Q: A lone tyrosine is the only aromatic residue in this loop-rich site on a Bacteroidota peptidyl-prolyl cis-trans isomerase.

The target is: MKRTLLLLGVVLSSLFLSCGKQETGCQPKTPASEKADMVAYCTANGITYTEHPSGILYQIILPGNDPAPTSTSTISAVYTGKLLNGTQFDATATPRDFSLSGGLIEGWKIAIPLIKKSGRIKVVIPSALAYTCVGSSNGVIPPNSPIFFDITLTDVK

The starting minibinder is: SEEAEEIIEALIFLIYYIISYENMLVDVTVEYVRAGKDPFTSKQFRRILLAYINAIQEYAREYRRLLQ

What kind of evidence is there on its mutants?

A: Every structure and binding outcome here is computed, not measured.

Q: Is changing binder isoleucine 48 to alanine a gain or a loss?

A: A large predicted loss. Ile48, on helix 2, only grazes target Val134, yet alanine leaves no reliable pose. So slight a contact hardly explains it; perhaps isoleucine supports the binder's own fold.

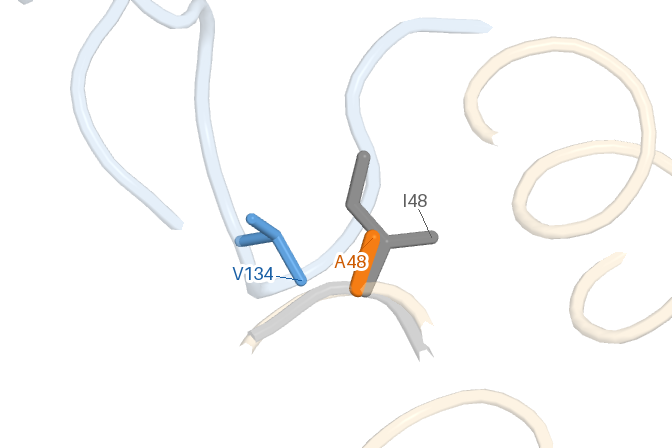
Isoleucine 48 to alanine, overlaid on the earlier pose, with the old side chain gray, the new orange and target Val134 blue. Here and below, any dashes link polar atoms that lie close in one sampled model; the discussion ignores those that don't recur across predictions.

Q: Better, worse or tie for glutamine 57 to tryptophan?

A: A predicted tie. Gln57, on helix 2, rests against target Phe16, while tryptophan finds no lasting partner, so that contact seems dispensable.

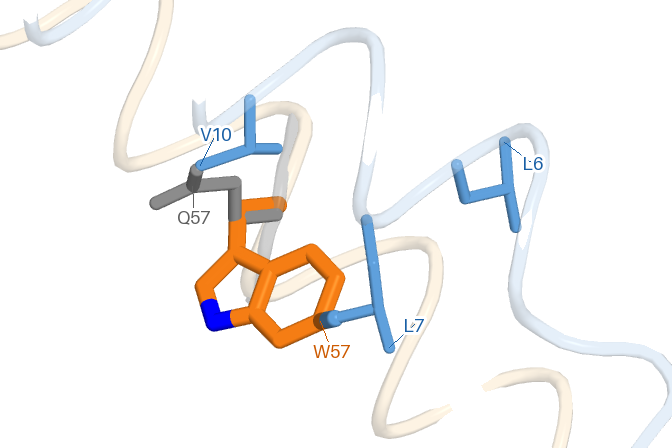
Glutamine 57 to tryptophan in the new pose, with target Leu6, Leu7 and Val10.

Q: Should phenylalanine 13 to tyrosine be avoided?

A: Yes, predicted binding drops sharply. Phe13, on helix 1, lies against target Thr30 and Pro31, and the mutant has no dependable placement. The added hydroxyl may be hard to bury there.

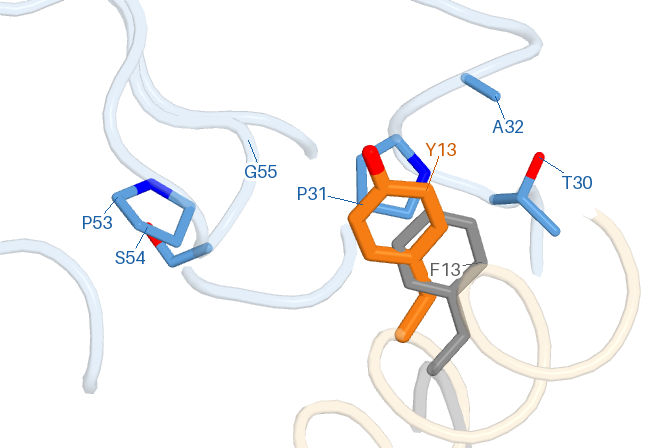
Phenylalanine 13 to tyrosine, with target Thr30, Pro31 and Pro53.

Q: Does phenylalanine 13 to threonine undermine the running best?

A: Yes, severely, in the model. Again no convincing pose emerges. Threonine is probably too small and polar to replace the ring against target Thr30 and Pro31.

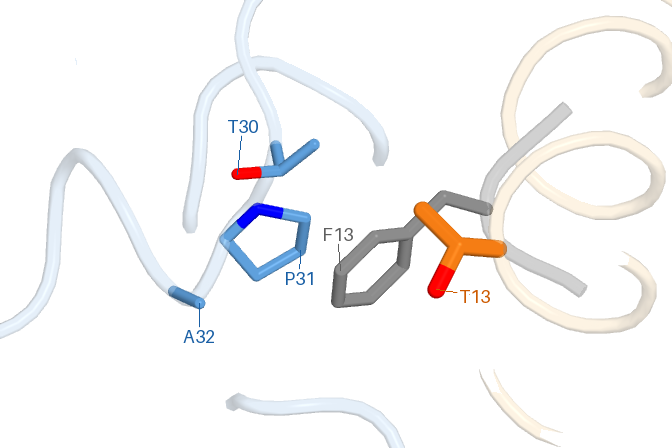
Phenylalanine 13 to threonine, overlaid on the earlier pose, with target Thr30 and Pro31.

Q: Does the binder lose grip with serine 20 to valine?

A: Yes, its computed grip loosens greatly. Ser20, on helix 1, hydrogen-bonds to the backbone of target Ala128. Branched, nonpolar valine cannot, which may be why the mutant finds no settled position.

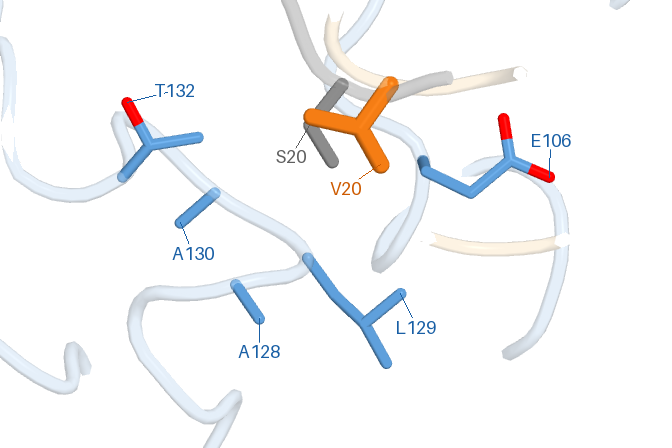
Serine 20 to valine, with target Ala128, Leu129 and Ala130.

Q: Is tyrosine 17 to phenylalanine bad news?

A: Yes, very bad for predicted binding. Tyr17, on helix 1, meets target Pro28, Lys29 and Ala128 and hydrogen-bonds to the Lys29 backbone. Phenylalanine leaves the pose uncertain, so the hydroxyl seems to matter, though not necessarily through that bond.

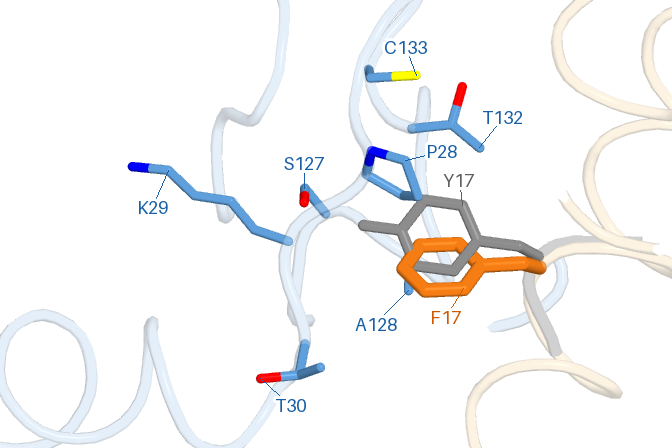
Tyrosine 17 to phenylalanine, with target Pro28, Lys29 and Ala128.

Q: Is glutamine 44 to histidine a gain or a loss?

A: A large predicted gain, and this mutant becomes the running best. Gln44, on helix 2, hydrogen-bonds to the backbone of target Gly135 and touches Ser137. Histidine gives up the bond and lies against target Ser136 and Ser137. Its flat ring may fit this loop better than a flexible amide.

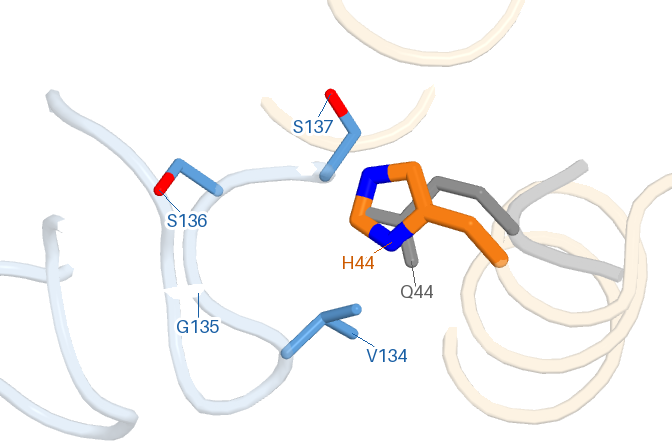
Glutamine 44 to histidine, with target Gly135, Ser136 and Ser137.

Q: With His44 carried forward, is asparagine 54 to glutamine better, worse or a tie?

A: A tie, as modelled. Binder Asn54, on helix 2, just brushes target Gly25. The longer amide also reaches target Cys26, apparently too lightly to matter.

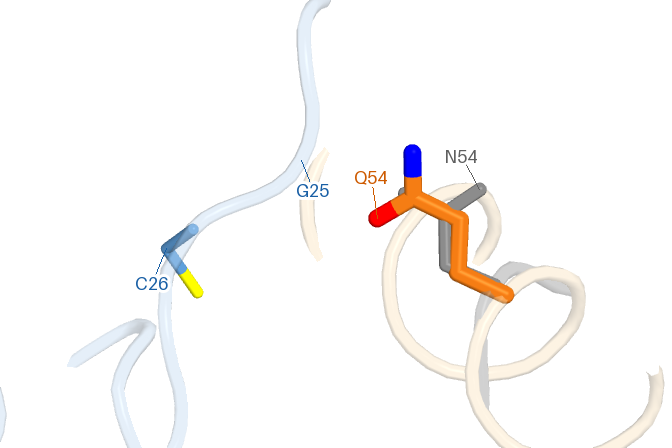
Asparagine 54 to glutamine, with target Gly25 and Cys26.

Q: Should asparagine 23 to tyrosine be avoided?

A: Yes, predicted binding drops. Asn23, on helix 1, nestles against target Gly103 and Leu104, hydrogen-bonding to the Leu104 backbone, Glu106 and Lys109. Tyrosine keeps the packing and adds target Ile105, but loses those bonds, and binder Val26 leaves target Gly103. Extra bulk seems a poor trade for polar contacts.

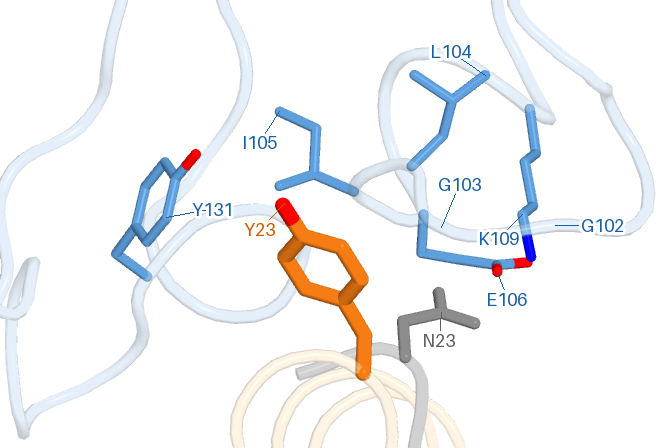
Asparagine 23 to tyrosine, with target Leu104, Ile105, Glu106 and Lys109.

Q: Does serine 20 to asparagine undermine the running best?

A: No, it is predicted to keep pace. Asparagine retains the bond to target Ala128, adds others to the Glu106 and Ala130 backbones, and touches Glu106 and Leu129. Elsewhere, binder Phe13 trades target Pro31 for His52 and Pro53, binder Glu9 reaches Pro53, and binder Tyr16 leaves target Ser54 and Leu129. Gains and losses may cancel, and serine stays.

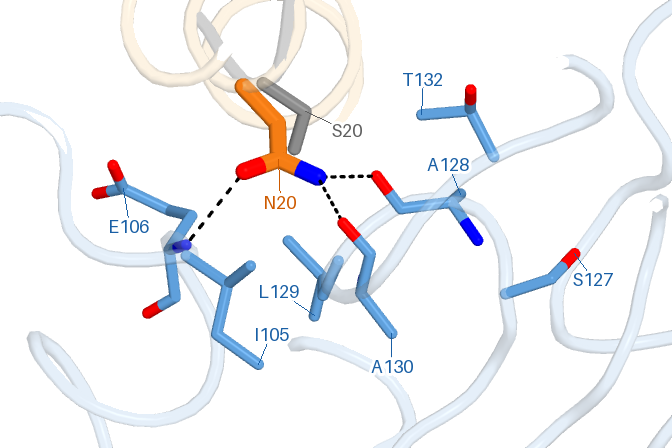
Serine 20 to asparagine, with target Glu106, Ala128 and Ala130.

Q: Does the binder lose grip with asparagine 23 to tryptophan?

A: Yes, its modelled grip loosens greatly. Tryptophan leans on target Ile105 and Tyr131 without any of asparagine's hydrogen bonds. Binder Ile19 and Val26 also part from target Glu106 and Gly103 respectively, as if the ring wedges the helix away.

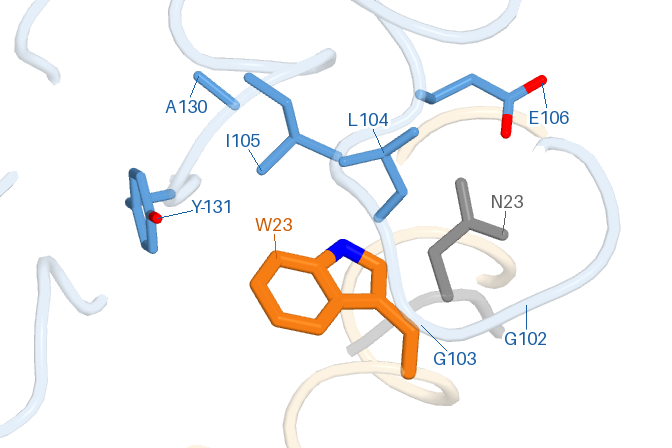
Asparagine 23 to tryptophan, with target Ile105, Glu106 and Tyr131.

Q: Is tyrosine 16 to arginine bad news?

A: Neither good nor bad, by prediction. Both side chains reach from helix 1 to target Ser54 and Leu129, so arginine's long stem can apparently stand in for the ring.

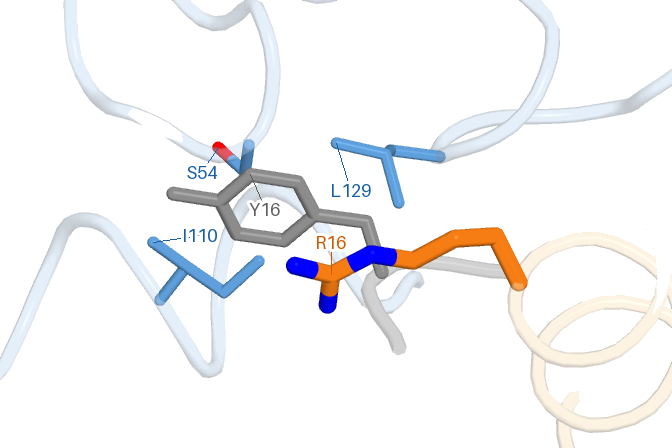
Tyrosine 16 to arginine, with target Ser54, Ile110 and Leu129.

Q: Is asparagine 54 to phenylalanine a gain or a loss?

A: Seemingly neither; a computed wash. The ring swaps a faint touch on target Gly25 for packing against target Phe16, and binder Phe13 gains target Pro28, with no evident benefit.

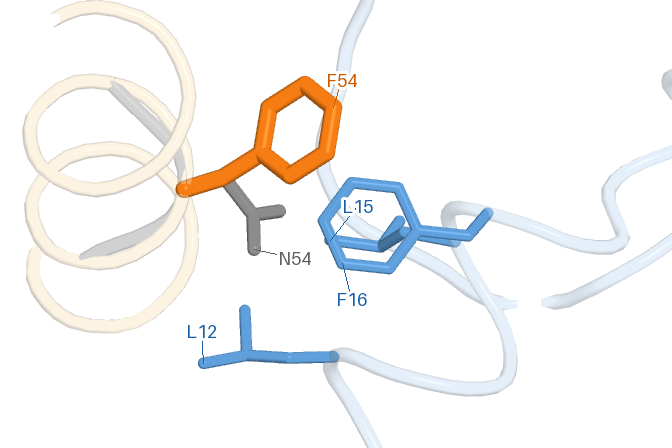
Asparagine 54 to phenylalanine in the new pose, with target Leu12, Leu15 and Phe16.

Q: Better, worse or tie for serine 20 to phenylalanine?

A: Far worse, as predicted, with no trustworthy pose. Phenylalanine cannot make serine's bond to target Ala128 and probably crowds that loop.

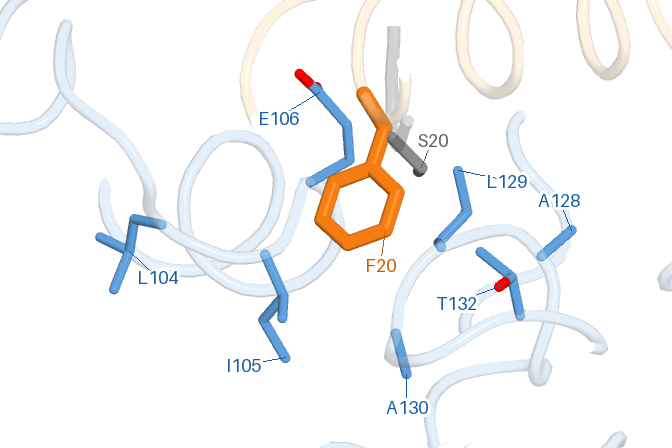
Serine 20 to phenylalanine, with target Glu106, Ala128 and Leu129.

Q: Should asparagine 23 to glutamate be avoided?

A: Yes, expected binding falls steeply. Glutamate forms a salt bridge with target Lys109 and bonds to the Glu106 backbone, but sits near Glu106's own negative charge. The bond to target Leu104 goes, and binder Val26 slips off target Gly103. Repulsion and lost contacts probably outweigh the bridge.

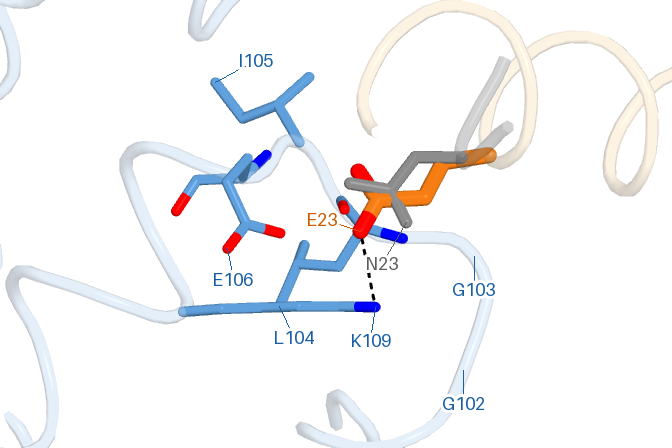
Asparagine 23 to glutamate, with target Leu104, Glu106 and Lys109.

Q: Does asparagine 54 to tyrosine undermine the running best?

A: No, it keeps pace in the model. Tyrosine settles on target Thr24 instead of skimming Gly25. Binder Phe13 gains target Pro28, while binder Asn23 loses target Gly103, seemingly an even exchange.

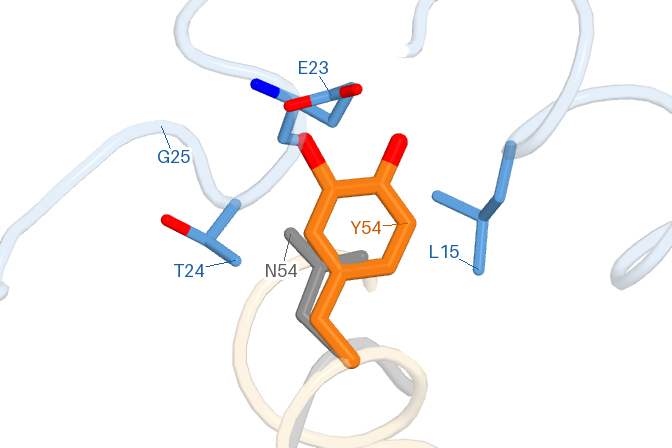
Asparagine 54 to tyrosine in the new pose, with target Glu23, Thr24 and Gly25.

Q: Does the binder lose grip with tyrosine 21 to leucine?

A: No, its predicted grip tightens, and the change is kept. Both side chains reach from helix 1 to target Thr132. Binder Phe13 gains target Pro28, while binder Tyr17 loses target Ala128 and its bond to Lys29. These contacts do not clearly explain the gain; the smaller leucine may let the helix seat better.

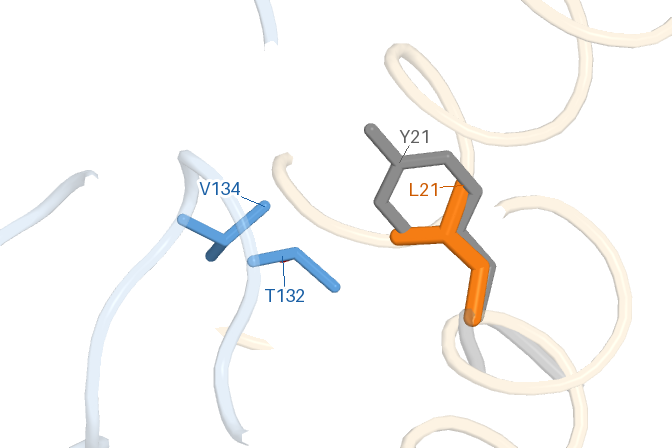
Tyrosine 21 to leucine in the new pose, with target Thr132 and Val134.

Q: Which design is best overall?

A: The one combining glutamine 44 to histidine with tyrosine 21 to leucine. It is predicted to bind far better than the start, with a confidently modelled interface.

Its sequence is: SEEAEEIIEALIFLIYYIISLENMLVDVTVEYVRAGKDPFTSKHFRRILLAYINAIQEYAREYRRLLQ

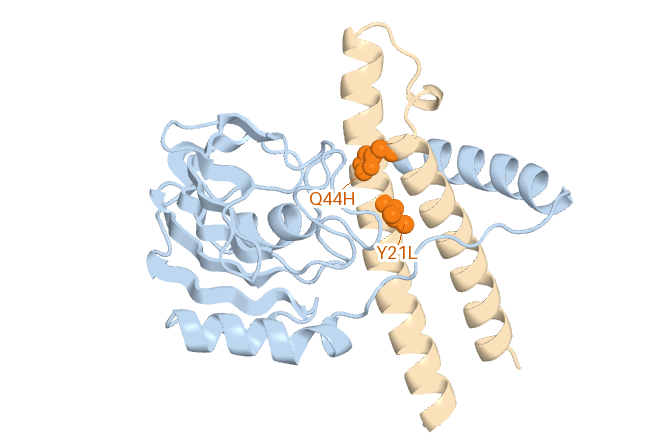
The final complex, with the target pale blue, the binder pale orange, and binder Leu21 and His44 as orange spheres.

Q: What does this target want from a binder?

A: The predictions favor an interface carried mainly by helix 1. That means phenylalanine at binder position 13 against target Pro28 to Pro31, tyrosine at 17 beside Pro28, and leucine over tyrosine at 21 against Thr132. Binder position 20 suits a small polar side chain that can bond to the target's Ala128 backbone, and 23 suits asparagine, a neutral amide linking target Leu104, Glu106 and Lys109. Binder Met24 covers target Tyr131, Thr132 and Val134, though no mutant tests it.

On helix 2, they favor histidine at 44 against target Ser136 and Ser137, and keeping isoleucine at 48. Binder positions 16, 54 and 57 tolerate the changes tried without benefit. The things to avoid are tyrosine or threonine at 13, phenylalanine at 17, nonpolar bulk at 20, large rings or negative charge at 23, and alanine at 48.